# Fitting a minibinder to a DUF86 domain-containing protein

This site asks a binder to cover nonpolar side chains while accommodating the charges around them. On the target, a DUF86 domain-containing protein from Methanomicrobiales, methionines and isoleucines lie among acidic residues and a lysine on a mostly helical surface. Every structure and binding effect described here is a computational prediction, not a measurement.

Target sequence: MSKREVKLYLTDIDDAVSAIQSYTKDMTYEQLLVDRKTREAIILNFVVIGEAIKKIPQEVIDRHPEVPWKEFAGMRDKMVHGYFMISPAIIWETSRHDLAPLADAVKVLLRENA

Starting binder, 71 residues: SEKERIQPQPGFILKVFHAEADVQLLENRIAELESSGDGDPAELAANKARLAVTKPKAELYRAAFNERFAQ

Co-folded model of the target and the binder:
Amino acid sequence: MSKREVKLYLTDIDDAVSAIQSYTKDMTYEQLLVDRKTREAIILNFVVIGEAIKKIPQEVIDRHPEVPWKEFAGMRDKMVHGYFMISPAIIWETSRHDLAPLADAVKVLLRENA
Amino acid sequence: SEKERIQPQPGFILKVFHAEADVQLLENRIAELESSGDGDPAELAANKARLAVTKPKAELYRAAFNERFAQ
């Protein structure tokens, strides 16, 4: 895989994280509970993140062990292969607590390839 | 300290997601096999056995999640 292709996948992750943050920035958890359209949009962006992570070479992944890369990638697999109700609390807390390390690492990786 | 609740736990919330997703997917597959007239008995038995292990694990993860993120 070329360095140019890796950069495109990293950009996809950065864009998807930014979208989730934008959707939730002025929202309360109570509003998310009743907003199925927003929850589904967030889920779609987690699918994008997980798919893009699967395309990134392991040597790049290994530079940032603080990021739960496997967990994000595996989330995509389950979201694609099944119809199930994801807890709004999980969606909310993942968006608030697990995205920051991913976002930070992706920004570092993109700067290093500039 | 190892008992500090605010210490970062990378991927903990995602582990809760995975455990609960596994339970839901197993329950859905079991229901599908039971409603089918020709569902594979070996697959049904294997899924039920896996659910018996997976569901208590998911319950422990949910309890830990609720303890850490309760309002």

The binder meets the site mainly through helix 2, with helix 3 alongside. Each variant adds one or two replacements to the baseline, meaning the best design so far, and is compared with it. Replacements carry forward only when the variant improves on the baseline.

## The start of helix 2 and the adjoining helix 3

The I13A variant is predicted to bind the target better and becomes the baseline. Near the start of helix 2, isoleucine touches target I90, E93, T94, H97 and D98, whereas alanine reaches only E93 among them. Binder F69 meanwhile leaves target H97 for target Y29, A89 and W92. The smaller side chain may let the two helices settle more favorably.

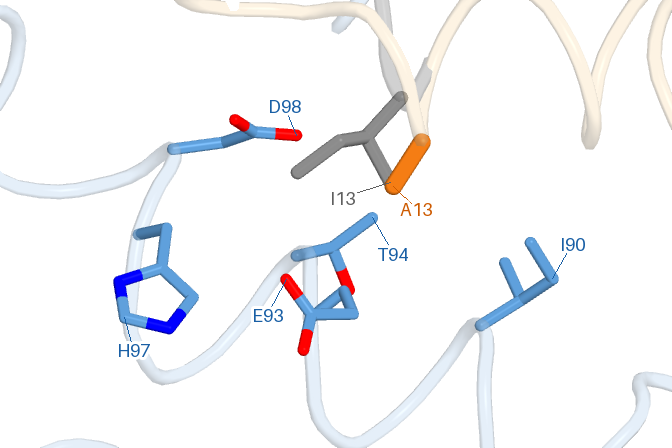
I13A beside target I90, E93, T94, H97 and D98, with the old side chain gray, the new one orange and target residues blue. Here and below, any dashes link polar atoms that lie close in one sampled model; the discussion ignores those that don't recur across predictions.

Under N47H and F65L, both in helix 3, predicted affinity moves downward. Position 47 has no stable target contact with either residue. F65 rests against target A89, I90 and E93, and leucine retains only the last. Lost nonpolar coverage is a plausible cause, although the two replacements are not tested separately.

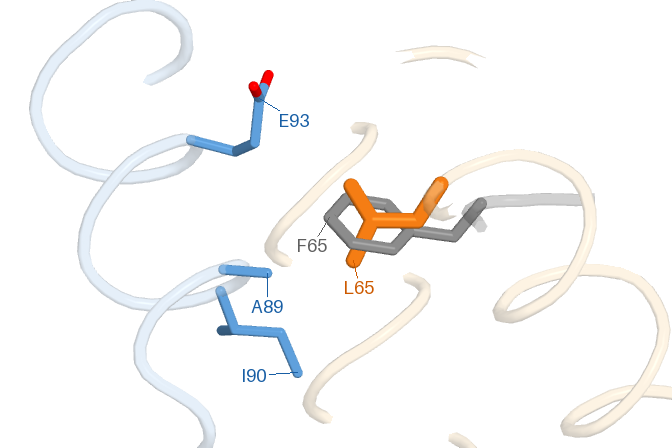
F65L with target A89, I90 and E93.

## The middle of helix 2, and helix 1

Against the baseline, H18L with E27I likely ties on predicted binding. Binder H18 hydrogen-bonds to target K78 and the backbone of target E71. Leucine gives up both bonds but still lies against target E71, G74 and K78, while position 27 stays off the interface. Those hydrogen bonds therefore seem dispensable in this pairing.

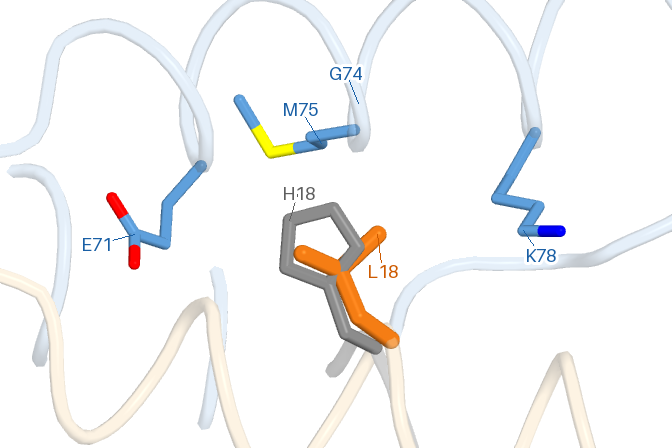
H18L with target E71, G74, M75 and K78.

I6L is computed to be affinity-neutral. Neither isomer makes a lasting target contact from this position in helix 1, consistent with the unchanged result.

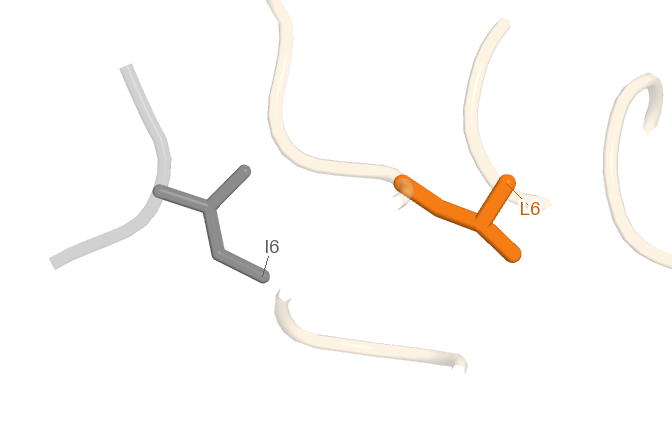
I6L, with the old binder laid onto the new pose and no target residue near enough to draw.

For H18Y with L25Y, the predicted consequence for complex formation is a large loss. In the baseline, H18 fits against target E71, G74, M75 and K78, and L25 against target K78 and H81. The variant cannot be placed reliably, so its contacts are unknown. Two bulky rings may crowd this face of helix 2, but neither can be singled out.

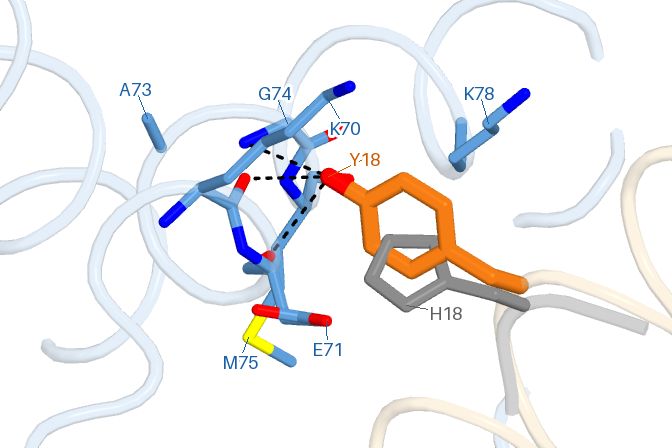
H18Y with target K70, E71, A73, G74, M75 and K78.

The variant with A13F and A21M is predicted to bind worse and is dropped. Phenylalanine extends from target E93 to T94, H97 and D98, while methionine keeps target K78 and trades target Y83 for G82 and I86. Elsewhere, binder L25 loses target H81 and binder F69 loses target W92. The added bulk may gain local contact at the expense of the overall fit.

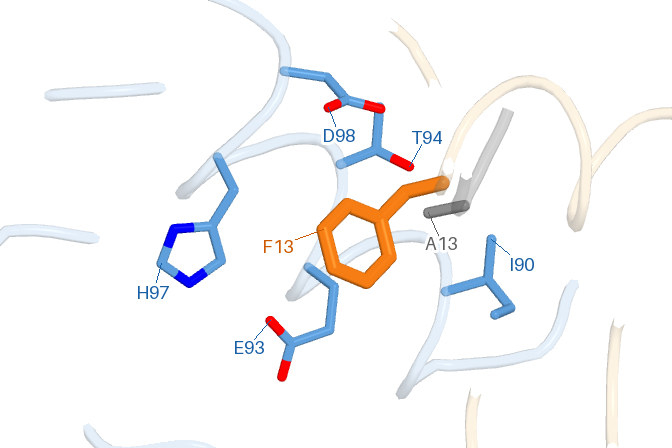
A13F with target I90, E93, T94, H97 and D98.

## The end of helix 3

Under A21I and F65E, modelled affinity falls sharply. In the baseline, A21 touches target K78 and Y83, and F65 covers target A89, I90 and E93. No dependable bound arrangement emerges for the variant. A carboxylate would plausibly suit neither the nonpolar patch nor target E93, though the branched isoleucine may also contribute.

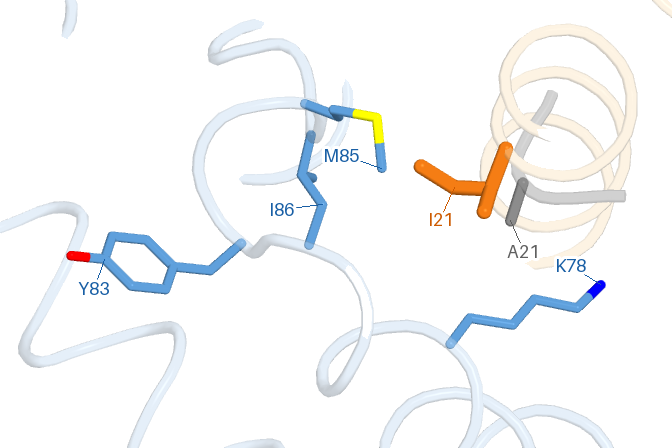
A21I with target K78, Y83, M85 and I86.

Against the baseline, P8S with F69R wins on predicted binding by a wide margin, and both join I13A in the new baseline. Arginine keeps contact with target Y29, A89 and E93, gives up target W92 and adds a salt bridge to target E93. Its long chain can pack while its charged tip pairs with the acid.

Position 8, in helix 1, has no persistent contact before or after. Nearby, however, binder P10 takes over target P68 from binder L14, and the backbone of binder F12 gains a hydrogen bond to target D98. Removing the proline could help this segment adjust, so the gain belongs to the pair.

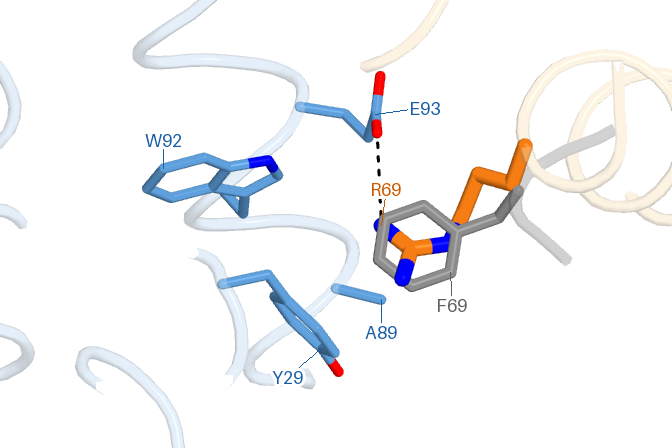
F69R with target Y29, A89, W92 and E93.

## Along the contact face of helix 2

F17R is computed to be strongly affinity-reducing. Phenylalanine sits among target M75, K78, M79, I86 and I90. Arginine hydrogen-bonds to the backbone of target M75 and reaches target F84, but no longer packs against either methionine. Binder F12 and A13 also lose their backbone bonds to target D98. A charge in this largely nonpolar pocket probably costs more than the new bonding repays.

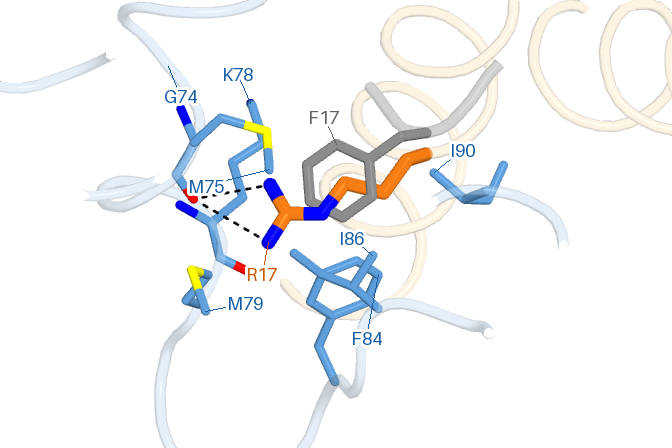
F17R with target G74, M75, K78, M79, F84, I86 and I90.

L25F makes no appreciable difference to predicted complex formation. Leucine leans on target H81, whereas phenylalanine only grazes target Y83. At this edge of the site, the ring apparently finds little to bury.

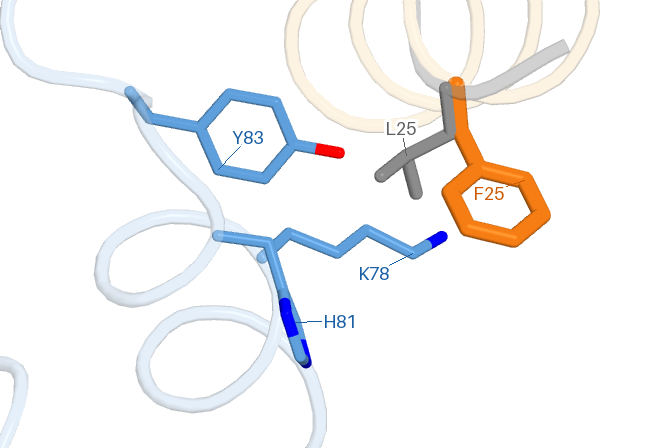
L25F with target K78, H81 and Y83.

The variant with F17R and Q24R is predicted to bind far worse and is discarded. R17 again exchanges methionine packing for a backbone hydrogen bond to target M75, and position 24 loses its contact with target M85. Since F17R alone produces a large loss, it is probably enough to explain this one.

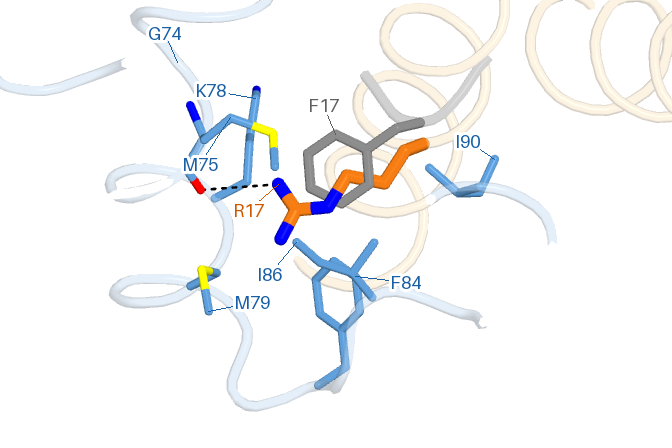
F17R with target M75, K78, M79, F84, I86 and I90 among the residues drawn.

Under A13L, expected affinity drops steeply. Alanine lies against target E93 and T94, and its backbone hydrogen-bonds to target D98. Leucine touches target E93 and D98, but binder residues 12, 13 and 14 all lose their backbone bonds to that aspartate. The first turn of a helix has free amide groups that suit a carboxylate, and leucine seems to obstruct this approach. That cannot be the whole story at position 13, since the earlier F13 variant does bond to target D98.

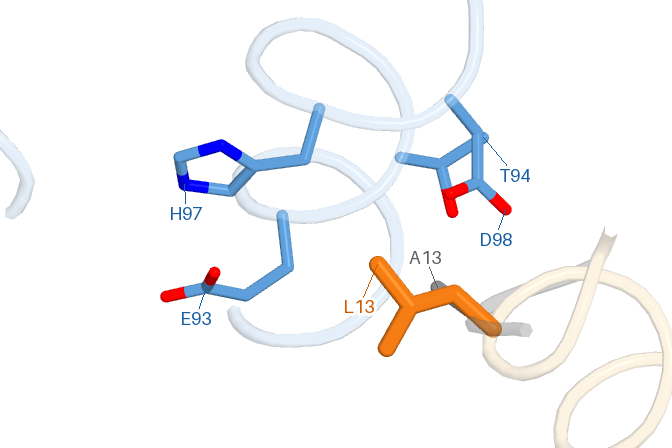
A13L with target E93, T94, H97 and D98.

Against the baseline, L25I is a likely tie in predicted binding. Contact shifts from target H81 to G82. Binder E20 and Q24 pick up target F84, and binder N28 bonds to the backbone of target G82, while binder P10 leaves target P68. These rearrangements bring no evident net benefit.

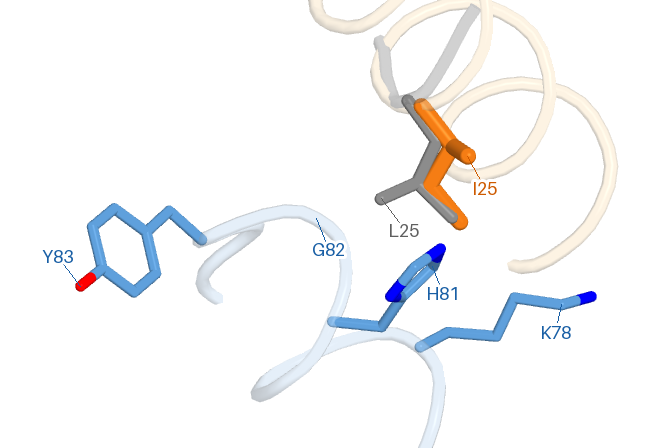
L25I with target K78, H81, G82 and Y83.

L25K is modelled as affinity-neutral. Lysine gives up target H81 without finding another regular partner, and binder F17 loses touch with target M79. The tie suggests that leucine's contact at this edge contributes little.

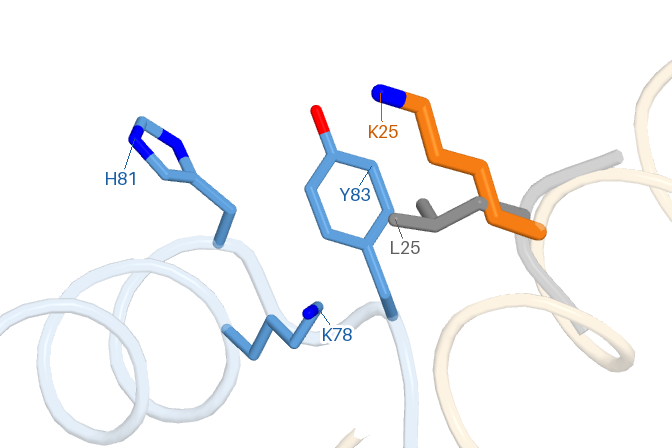
L25K with target K78, H81 and Y83.

For F17P, the computed effect on complex formation is a loss. Proline touches target F84 and I90, abandoning target M75, K78, M79 and I86. It probably underfills the pocket and, lacking an amide hydrogen, may also disturb helix 2.

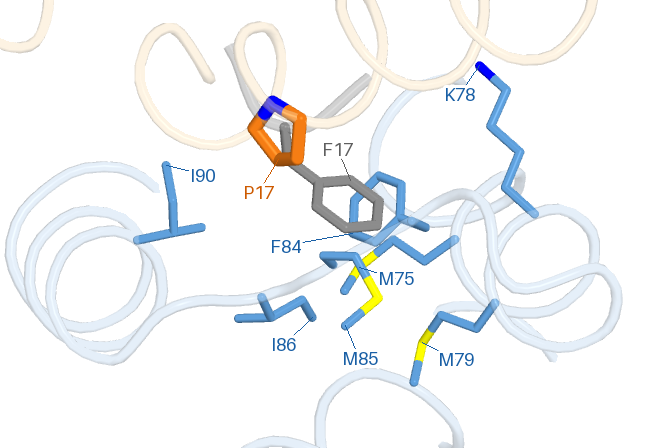
F17P with target M75, K78, M79, F84, M85, I86 and I90.

The variant with H18M and A21I is expected to bind worse and is set aside. Methionine stays against target G74 and K78 but loses target E71 and histidine's hydrogen bonds. Isoleucine, like alanine, touches target K78. Because the H18L variant ties without those bonds, bulk at position 21 is a reasonable suspect, though no variant isolates it.

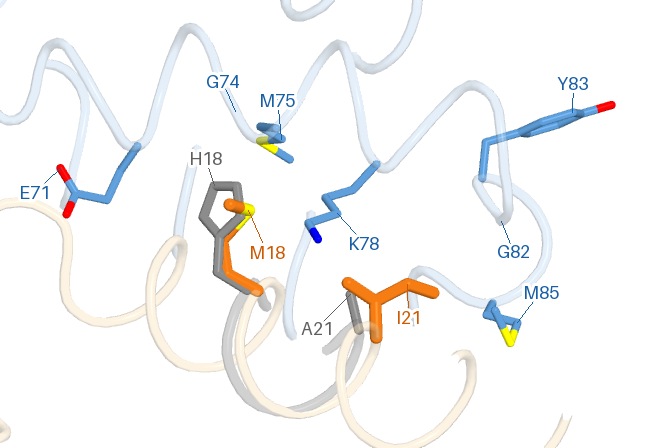
H18M and A21I with target E71, G74, M75, K78, G82, Y83 and M85.

## Around target E93

Under L25D and R69K, predicted affinity declines. Aspartate trades target H81 for a salt bridge with target K78, which loses its hydrogen bond to binder H18. Lysine at 69 retains only target A89, losing target Y29 and the salt bridge to target E93. Positive charge alone may not substitute for arginine's reach and broad tip, but the aspartate could share responsibility.

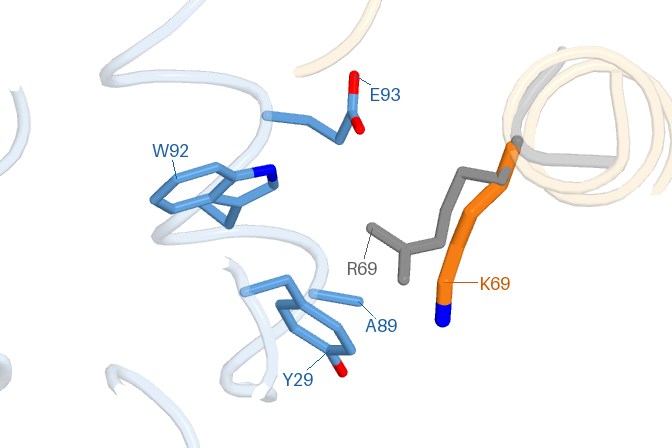
R69K with target Y29, A89, W92 and E93.

Against the baseline, A13K with F65K loses heavily on predicted binding. Both original residues touch target E93, with A13 also against target T94 and F65 against target A89 and I90. The variant's placement is too uncertain to assign contacts. Despite the nearby acid, long charged side chains presumably fit these close-packed positions poorly.

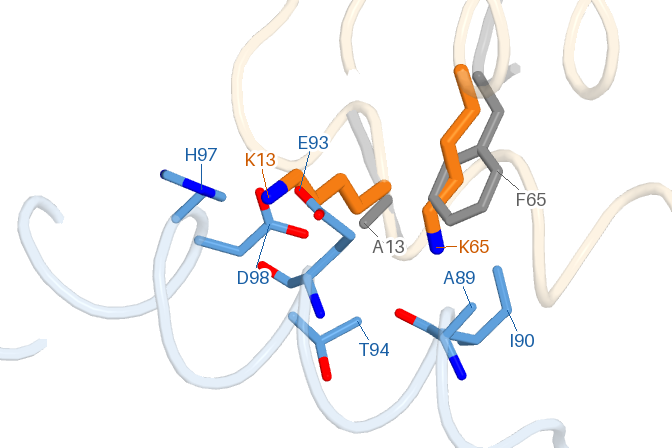
A13K and F65K, laid onto the earlier design's pose, with target A89, I90, E93, T94, H97 and D98.

A13I with R69F, which restores two starting residues, is computed to be affinity-reducing. Isoleucine spreads over target I90, E93, T94, H97 and D98 and keeps its own backbone bond to the aspartate, but binder F12 loses its bond. Phenylalanine touches target E93 and H97, without the salt bridge or target Y29 and A89. S8 is still present, so A13 and R69 appear to matter jointly beyond any effect of the serine.

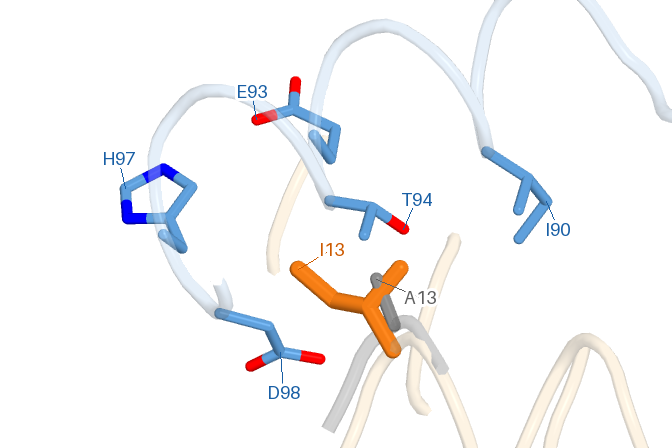
A13I with target I90, E93, T94, H97 and D98.

## The whole interface

The best design overall carries P8S, I13A and F69R, and is predicted to bind far better than the start, with a confidently modelled interface.

Final sequence: SEKERIQSQPGFALKVFHAEADVQLLENRIAELESSGDGDPAELAANKARLAVTKPKAELYRAAFNERRAQ

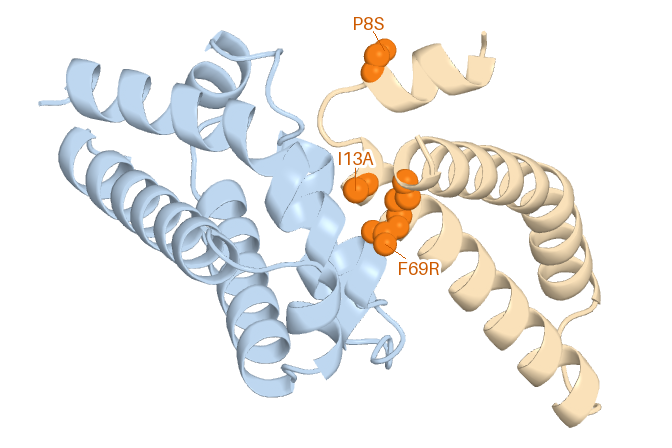
The final complex, with the target pale blue, the binder pale orange and side chains that differ from the start as orange spheres.

The predictions favor a nonpolar center on helix 2: binder F17 among target M75, M79, I86 and I90, flanked by binder L14 and V16, which are never varied. They favor a small residue at position 13, where alanine leaves room for the first helical turn to hydrogen-bond to target D98. On helix 3, the preferred combination is phenylalanine at 65 over target A89 and I90, and arginine at 69 paired with target E93, though both preferences rest on double replacements.

Around this center, binder K15, D22 and R68 form salt bridges to target E71, K78 and E93 respectively, but their value is untested. Binder position 25 accepts several chemistries, and position 18 tolerates leucine in one pairing. The clearest things to avoid are arginine or proline at 17 and leucine at 13. Paired replacements also argue against other large residues at 13, added bulk at 21, charge at 65, and tyrosines at both 18 and 25.